# Mutating a nanobody against a Photorhabdus protein

The target is a protein, or possibly one domain of a protein, from the bacterium Photorhabdus luminescens subsp. laumondii TTO1.

Target sequence: MRVQLGQLYDLRYSLSVDQLCVGEVLMPLERLAPAHLKVAIEYLLHKYSVLRARFVGSGMNMKMDFVPPSRELLHQVFEVREQTDSPCDRRRLISNYIAEVRAAMNLANPPLLRYCLFDGNCARDQRLVLIFNHLVCDGISSRILWRDLSKAYRMSVNGQPLALENATNYEQFCAELYEQHRQIVKGASGCFWEG

The binder is a 124-residue nanobody, numbered sequentially along its chain rather than by an antibody scheme.

Starting sequence: QVQLVESGGGLVQAGDSLTLSCAASGRTQDLAEMGWFRQHPGKEREFVASINWINDKTYYADSVKGRFTISRDDVKNMVYLQMNSLKPEDTAVYYCAAGERVSIRLRPSRADYWGQGTQVTVSS

This is the structural model for those sequences.
Amino acid sequence: MRVQLGQLYDLRYSLSVDQLCVGEVLMPLERLAPAHLKVAIEYLLHKYSVLRARFVGSGMNMKMDFVPPSRELLHQVFEVREQTDSPCDRRRLISNYIAEVRAAMNLANPPLLRYCLFDGNCARDQRLVLIFNHLVCDGISSRILWRDLSKAYRMSVNGQPLALENATNYEQFCAELYEQHRQIVKGASGCFWEG
Amino acid sequence: QVQLVESGGGLVQAGDSLTLSCAASGRTQDLAEMGWFRQHPGKEREFVASINWINDKTYYADSVKGRFTISRDDVKNMVYLQMNSLKPEDTAVYYCAAGERVSIRLRPSRADYWGQGTQVTVSS
């Protein structure tokens, strides 16, 4: 998957921890097929349990667990939007989408990350948008997500099988990393977990 | 490359039900949407129903809403159109269509693949 970073939206400001988000906009160098993107995103949701994270409670009692991968979750994570009613105002459409997702973000009600393909007639008209709560990517960088998405996308396009991995040990590892992160924040005056 | 083959058309009475089937073969993993269009004699093809493979949402033309139901079988790569309470004005050639992009409802030119069509005739 050949893409360029087009824009970064750093929205890590709010009174609500639910809305501490980052948005990344990629410009495809070749047209992206929605069906293969769906397969690649489904692969990531199975591979990385942190993409399915849920945070329940408040303050020092906030706990992280993971919802299972499902067709319903995939449909909430990935969508395709058309640009038929705004031929030259793509930036405003993307900005409005990012604001919409940020406003709806709820740590207790995943998904805490969304992919949207803004579809056009050719690669130059497409934009692939990722928006996520910053807590989700504390366990995995967006660079790794884009790298692995690109690999899974190419495998799907080429008809190569994508193995769904068992995430049990990875989920335990992510939970331990978040517990360590909470102890560090508890020792500082910052309070990401208490809202 | 995707090939679409329709079946299930025929002659029925007003008020009857009929099920159209569309079998997809070839690189069906490239498809993002499938649907049905129909063409009345001397008129342009018009949208009937579609199912989006990205989000499983279904769409219907107003003239068939509540009477027709579209569904799919991913394993068999089949799309079905259940047509209930058929009227004489439903008489048309029904075409299966598929696209690698969504929203063939709004832009029929996005339908990359078309079937040969199946005749549905509803007598009064």
């Amino acid at each position: 998957m050949r893409v360029q970073l087009g824009q970064l939206y750093d929205l890590r400001y709010s009174l609500s921890v639910d809305q501490l988000c980052v948005g990344e906009v990629l410009m495809p160098l070749e047209r992206l097929a929605p069906a293969h993107l769906k397969v690649a995103i489904e692969y990531l949701l199975h591979k990385y349990s942190v993409l399915r994270a849920r945070f329940v409670g408040s303050g020092m009692n906030m706990k992280m667990d993971f919802v299972p991968p499902s067709r319903e979750l995939l449909h909430q994570v990935f969508e395709v939007r058309e640009q038929t009613d705004s031929p030259c105002d793509r930036r405003r459409l993307i900005s409005n989408y990012i604001a919409e997702v940020r406003a709806a973000m709820n740590l207790a009600n995943p998904p805490l990350l969304r992919y949207c393909l803004f579809d056009g007639n050719c690669a130059r008209d497409q934009r692939l948008v990722l928006i996520f709560n910053h807590l989700v990517c504390d366990g995995i960088s967006s660079r790794i997500l884009w790298r692995d998405l690109s690999k899974a996308y190419r495998m799907s396009v080429n008809g190569q099988p994508l193995a769904l991995e068992n995430a049990t040990n990875y989920e335990q590892f992510c939970a331990e990393l978040y517990e360590q992160h909470r102890q560090i924040v508890k020792g500082a005056s910052g309070c990401f977990w208490e809202g | 490359q995707v090939q679409l083959v329709e079946s299930g058309g025929g002659l029925v009475q007003a008020g009857d039900s009929l099920t159209l089937s569309c079998a997809a073969s070839g690189r069906t993993q490239d498809l993002a949407e499938m649907g049905w269009f129909r063409q009345h004699p001397g008129k342009e093809r018009e949208f009937v129903a579609s199912i989006n493979w990205i989000n499983d949402k279904t769409y219907y033309a107003d003239s068939v809403k509540g009477r027709f139901t579209i569904s799919r079988d991913d394993v068999k790569n089949m799309v079905y159109l259940q047509m209930n309470s058929l009227k004489p004005e439903d008489t048309a050639v029904y075409y299966c269509a598929a696209g690698e992009r969504v929203s063939i409802r709004l832009r029929p030119s996005r339908a990359d693949y078309w079937g040969q069509g199946t005749q549905v005739t509803v007598s009064s």

The site on the target combines helical residues (Pro34, Ala35, His36, Lys38, Arg71, His75, Val157), strand residues (Phe78, Val80) and loop residues (Arg31, Glu82, Asp119 to Asn121). The nanobody meets it with all three binding loops, CDR1 to CDR3, and a little framework. Every structure and binding change here comes from a computer model's assessment of predicted interfaces, not from measurement. Each step mutates the parent sequence, meaning the best nanobody so far, and is compared with it.

1. What happens with asparagine in place of Arg101 and isoleucine in place of Arg107? In CDR3, Arg101 hydrogen-bonds to target Asn121 and lies against target Arg31 despite their like charges, while Arg107 only grazes Asn121. Result: the pair is predicted to impair binding severely, and is dropped. No reliable pose emerges. Arg101 has more contacts to lose, making it the likelier cause, though the mutations are not separated.

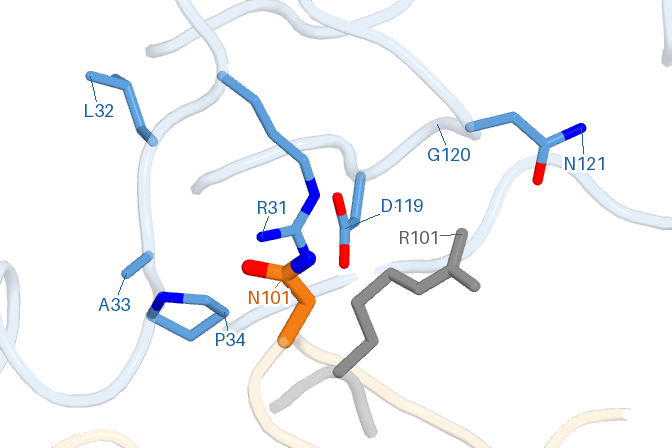
Asparagine in place of Arg101, overlaid on the parent pose near target Arg31, Asp119 and Asn121, with the old side chain gray, the new one orange and target residues blue. Each close-up shows one of several predicted models, with close polar atoms joined by dashes; the text counts only contacts that most of the models share.

2. What does lysine in place of Asp30 do? This CDR1 aspartate hydrogen-bonds to target His36. Result: the variant is a far poorer predicted binder, so Asp30 stays. The model cannot place the nanobody with confidence. A short carboxylate can accept a hydrogen bond from histidine, which a long, positive lysine cannot, and that may be the difference.

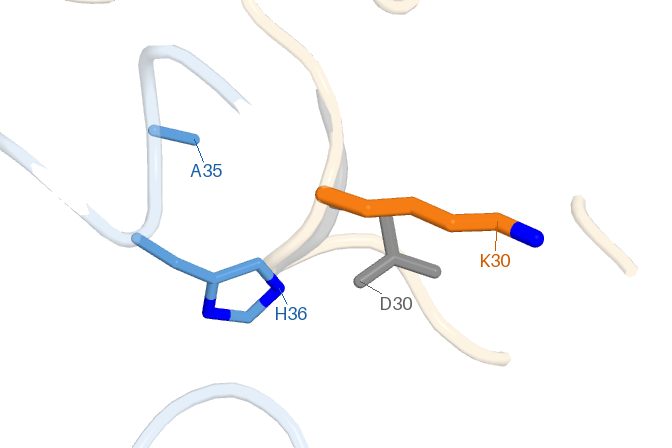
Lysine in place of Asp30, overlaid on the parent pose beside target Ala35 and His36.

3. How about glycine in place of Ser103 and proline in place of Arg107? Ser103, in CDR3, hydrogen-bonds to target Glu82, and Arg107 brushes target Asn121. Result: the combination is predicted to be neutral, and the parent sequence is retained. Gly103 hardly reaches Glu82, and Pro107 has no steady partner. Nanobody Arg105 replaces Arg110 in a salt bridge to Glu82, while Arg27 loses its hydrogen bond to the target Val157 backbone. With smaller contacts also shifting, gains and losses may simply cancel.

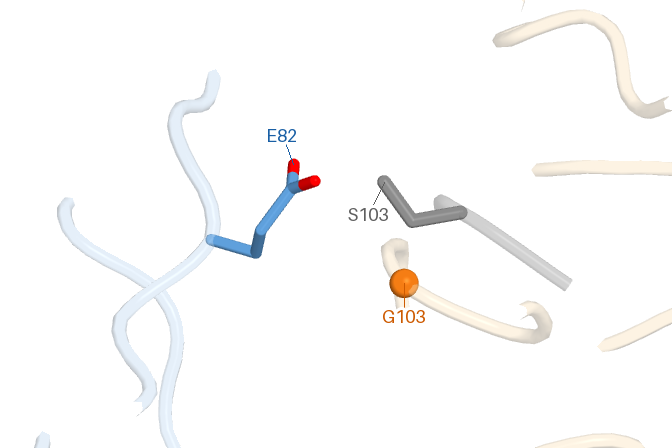
Glycine in place of Ser103, with target Glu82.

4. What about glycine in place of Arg107, on its own? The arginine makes only its glancing contact with target Asn121. Result: this mutation is predicted to improve binding, and Gly107 joins the parent sequence. The glycine has no lasting target contact, but nanobody Arg101 gains a salt bridge to target Asp119 and rests against Gly120. The benefit seems indirect: a small, flexible residue may let CDR3 settle more favorably.

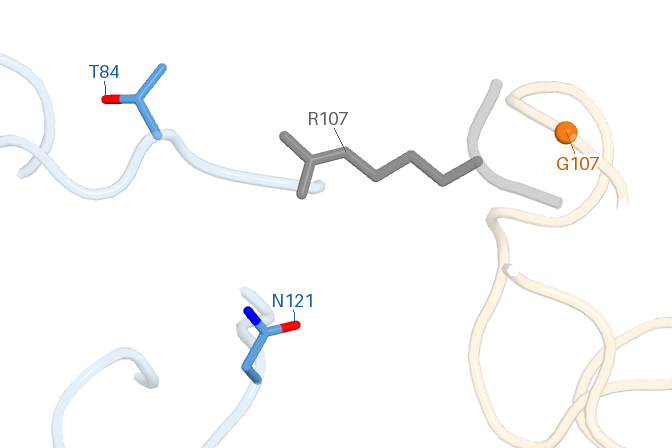
Glycine in place of Arg107, with target Thr84 and Asn121.

5. What follows from phenylalanine in place of Asp30 and glutamate in place of Asp56? Asp30 hydrogen-bonds to target His36. Asp56, in CDR2, forms a salt bridge with target Arg71 and leans on His75. Result: together they are predicted to be strongly deleterious, and neither is kept. The pose becomes uncertain. Glutamate preserves the charge at 56, whereas phenylalanine removes the polar group at 30, so step 2 makes the latter the main suspect.

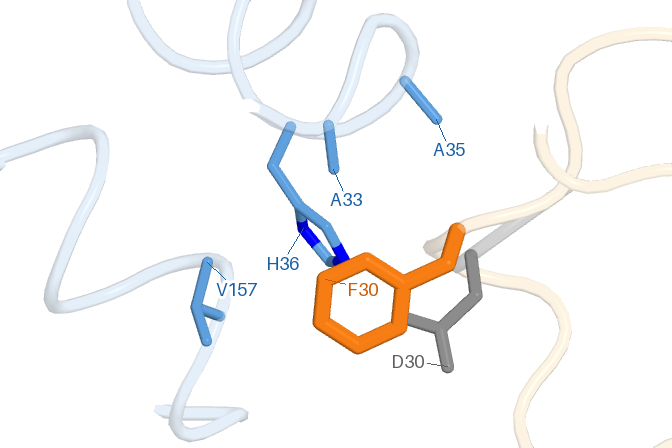
Phenylalanine in place of Asp30, overlaid on the parent pose near target Ala35, His36 and Val157.

6. What is the effect of tyrosine in place of Leu31? This CDR1 leucine has only marginal contact with target Ala35. Result: the variant is far inferior by the score and is discarded. No dependable pose is found. The contacts do not explain so large a loss, though the leucine may help shape its own loop.

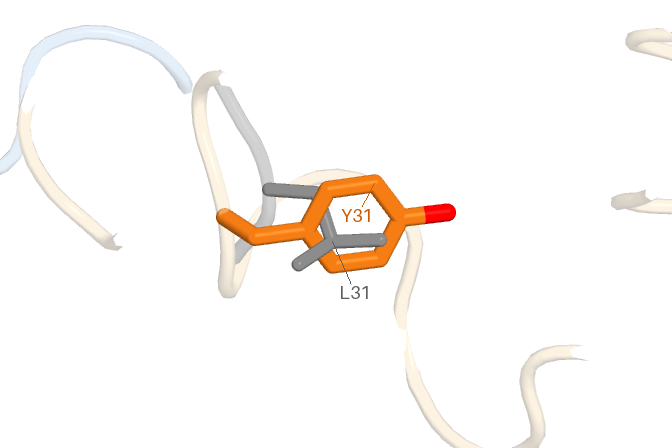
Tyrosine in place of Leu31, with no target residue near enough to be drawn.

7. How does the nanobody fare with leucine in place of Trp53 and aspartate in place of Asn55? In CDR2, Trp53 hydrogen-bonds through its backbone to target Lys38, and Asn55 sits against target His75. Result: this is a better predicted binder, and both mutations carry forward. The same contacts persist, so they do not explain the gain. Extra negative charge may suit a patch containing target Lys38 and Arg71, but neither mutation can be credited alone.

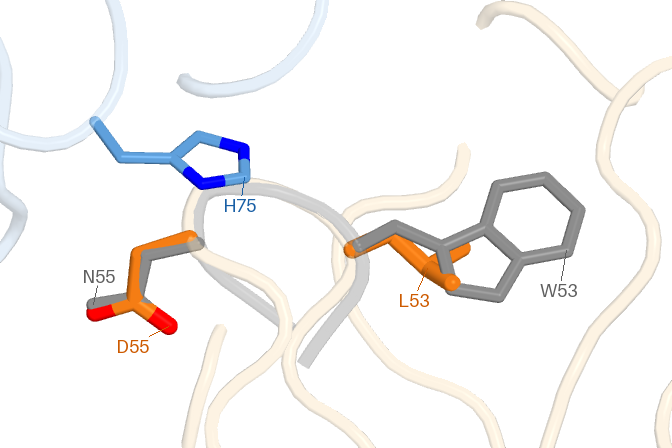
Leucine in place of Trp53 and aspartate in place of Asn55, with target His75.

8. What about serine in place of Asp30? Again, the contact involved is the hydrogen bond to target His36. Result: serine is predicted to be very harmful, and the aspartate remains. The model gives no trustworthy pose. Being small and polar is apparently not enough, which suggests that the carboxylate's charge or reach matters.

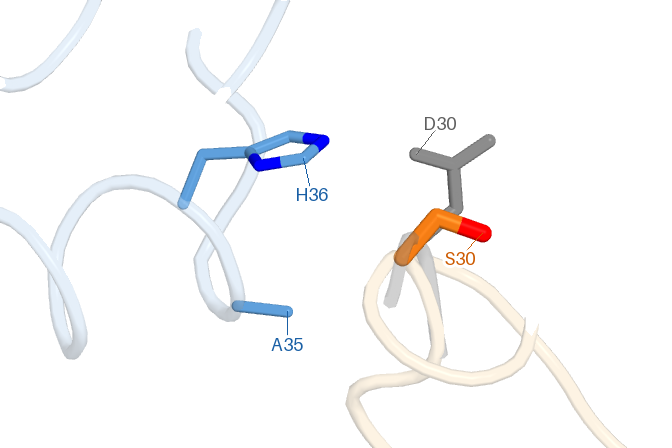
Serine in place of Asp30, with target Ala35 and His36.

9. What comes of aspartate in place of Arg27 and glycine in place of Ser103? Arg27, in CDR1, hydrogen-bonds to the backbone of target Val157, and Ser103 now rests on target Glu82. Result: the pair is predicted to impair binding greatly and is set aside. Asp27 finds no steady partner, and Gly103 scarcely meets Glu82. Nanobody Arg101 loses its contacts with target Arg31 and Glu82, although Lys57 gains a salt bridge to target Glu79. Step 3 tolerated both Gly103 and the loss of the Val157 bond, so the charge reversal at 27 is a plausible but unproven cause.

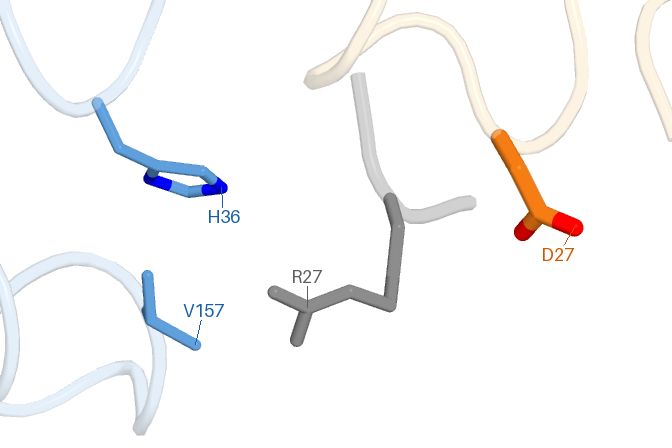
Aspartate in place of Arg27, with target His36 and Val157.

10. What does tyrosine in place of Gln29 do? This CDR1 glutamine lies against target His36. Result: the mutation is predicted to be highly deleterious and is not adopted. The nanobody has no well-defined pose. A rigid ring may fit poorly where the slimmer, flexible glutamine sits.

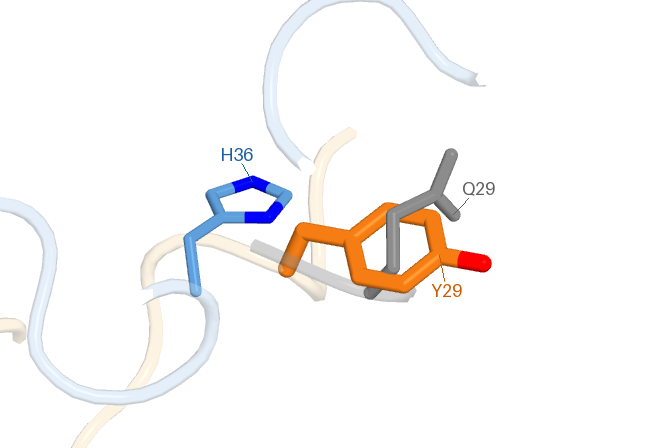
Tyrosine in place of Gln29, with target His36.

11. And phenylalanine in place of Gln29? The starting contact is the same, against target His36. Result: this is a much poorer predicted binder, so Gln29 stays. The ring does nestle against target Ala35 and His36, and nanobody Asn52 gains a hydrogen bond to the target Val80 backbone. However, the hydrogen bonds from nanobody Arg27, Asp30 and Leu53 to target Val157, His36 and Lys38 disappear. The ring probably makes room by displacing the binding loops.

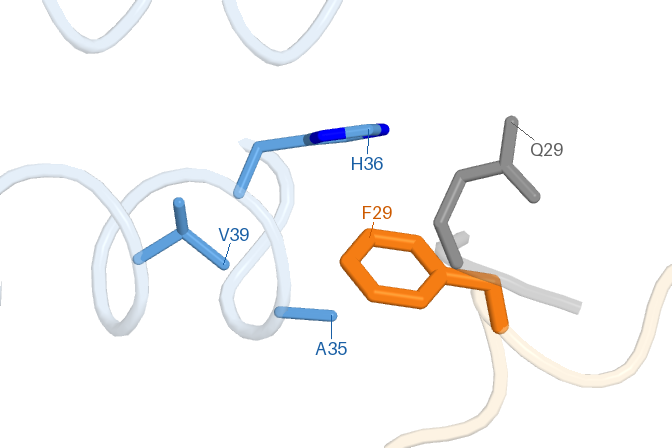
Phenylalanine in place of Gln29, with target Ala35, His36 and Val39.

12. What happens with arginine in place of Leu31 and leucine in place of Asp56? Leu31 skims target Ala35, while Asp56 pairs with target Arg71 and touches His75. Result: the variant is greatly inferior by the score and is dropped. Its pose is unresolved. Leucine cannot form the salt bridge, and position 31 was already sensitive in step 6, so either mutation could be responsible.

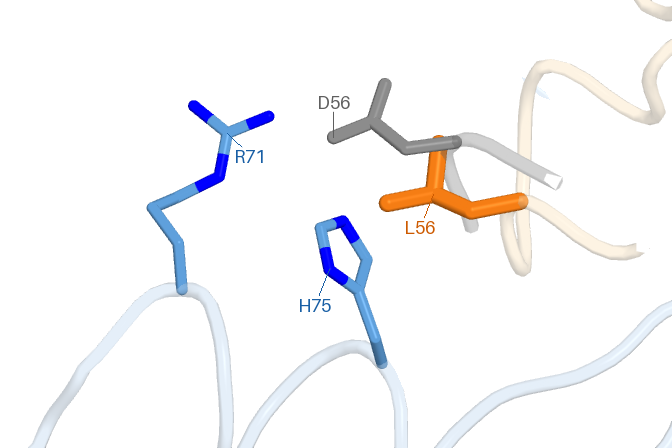
Leucine in place of Asp56, with target Arg71 and His75.

13. How about tyrosine in place of Leu53 and glutamate in place of Asp56? Leu53 makes the backbone hydrogen bond to target Lys38, and Asp56 engages target Arg71 and His75. Result: the pair is predicted to be beneficial, and both enter the parent sequence. The new residues keep those contacts, while nanobody Ile54 loses a backbone hydrogen bond to target His75 and Arg101 packs less against target Asn121. The longer glutamate might reach Arg71 more comfortably, but the contacts show no clear reason for the gain, and the credit cannot be divided.

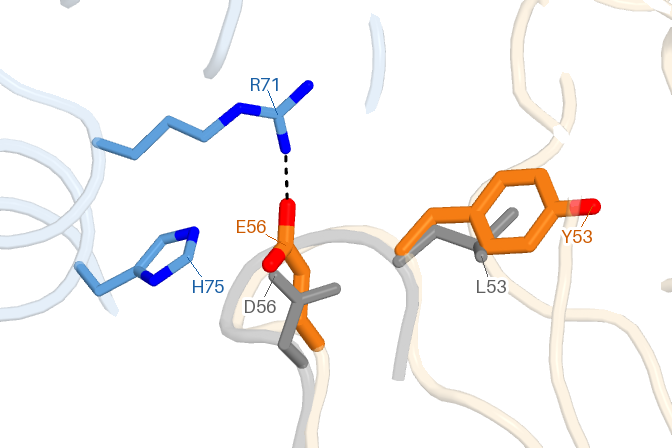
Tyrosine in place of Leu53 and glutamate in place of Asp56, with target Arg71 and His75.

14. What follows from phenylalanine in place of Gln29 and leucine in place of Val102? Gln29 rests on target His36, and Val102, in CDR3, makes a hydrophobic contact with target Val80. Result: the combination is predicted to be very harmful and is left behind. No convincing pose forms. Phe29 was costly alone in step 11, so little can be inferred about Leu102.

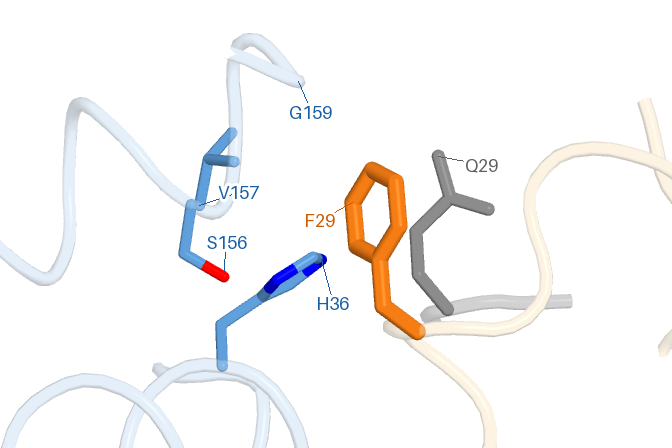
Phenylalanine in place of Gln29, with target His36, Ser156, Val157 and Gly159.

15. What about glutamate in place of Arg27 and leucine in place of Asp55? Arg27 bonds to the target Val157 backbone, and Asp55 now only brushes target His75. Result: these mutations are predicted to impair binding sharply, and neither is kept. The model settles on no clear pose. An acid at 27 again accompanies a large loss, though removing the charge at 55 may contribute.

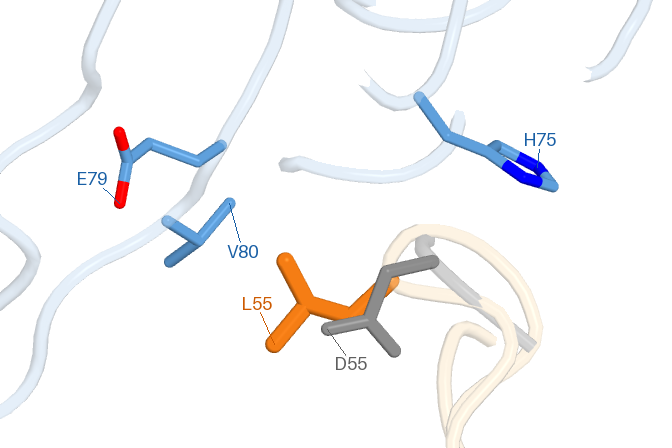
Leucine in place of Asp55, overlaid on the parent pose near target His75, Glu79 and Val80.

16. What is the effect of valine in place of Asp30 and valine in place of Tyr53? The old residues hydrogen-bond to target His36 and, through the backbone, to target Lys38, respectively. Result: this is a far poorer predicted binder, and the parent sequence stands. The placement is unreliable. Losing the carboxylate at 30 is probably sufficient explanation, leaving Val53 unjudged.

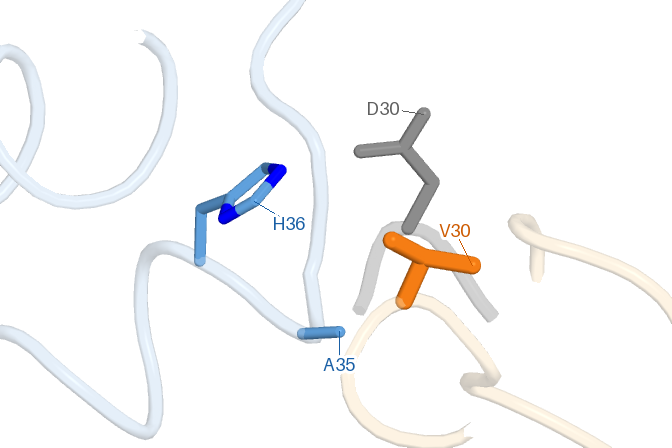
Valine in place of Asp30, with target Ala35 and His36.

17. What comes of aspartate in place of Tyr53 and lysine in place of Arg101? Tyr53 holds the backbone bond to target Lys38. Arg101 forms salt bridges with target Glu82 and Asp119, hydrogen-bonds to Asn121, and lies along Arg31 and Gly120. Result: the pair is predicted to be strongly deleterious and is discarded. No credible pose appears. Lysine keeps the charge but lacks arginine's broad, flat head group, which probably serves several partners at once. Asp53 may share the blame.

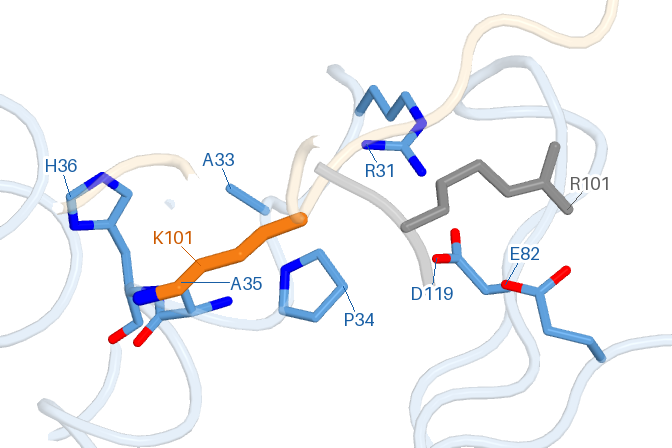
Lysine in place of Arg101, overlaid on the parent pose near target Arg31, Glu82 and Asp119.

The best design is the one from step 13, carrying Tyr53, Asp55, Glu56 and Gly107. It is a far better predicted binder than the starting nanobody, and its interface is modelled with confidence.

Final sequence: QVQLVESGGGLVQAGDSLTLSCAASGRTQDLAEMGWFRQHPGKEREFVASINYIDEKTYYADSVKGRFTISRDDVKNMVYLQMNSLKPEDTAVYYCAAGERVSIRLGPSRADYWGQGTQVTVSS

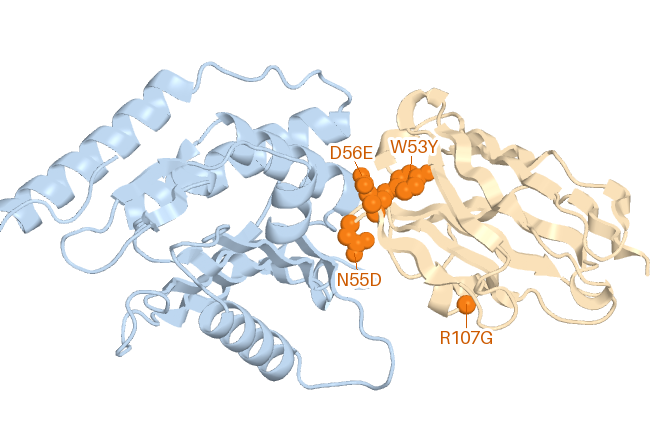
The final complex, with the target pale blue, the nanobody pale orange and side chains that differ from the start as orange spheres.

So what does this target want? In CDR1, the predictions favor Asp30 and Gln29 against target His36, with Leu31 alongside and Arg27 reaching the target Val157 backbone. They argue against replacing Asp30, against aromatic rings at 29 or 31 and, less certainly, against acids at 27.

In CDR2, they favor Tyr53 together with Asp55 and Glu56. Glu56 and framework Asp74 supply negative charge to target Arg71. Position 53 binds through its backbone and accommodates tryptophan, leucine or tyrosine. Nanobody Ile54 provides a hydrophobic anchor among target Pro34, Lys38, Phe78 and Val80, although neither it nor Asp74 is tested by mutation.

In CDR3, the predictions favor arginine at 101 for target Glu82, Asp119 and Asn121, though its replacements come only in paired mutations. Nanobody Val102 covers target Val80, and Ser103 meets Glu82 but appears less critical. At 107 they favor glycine, which seems to help by letting the rest of the loop engage the target.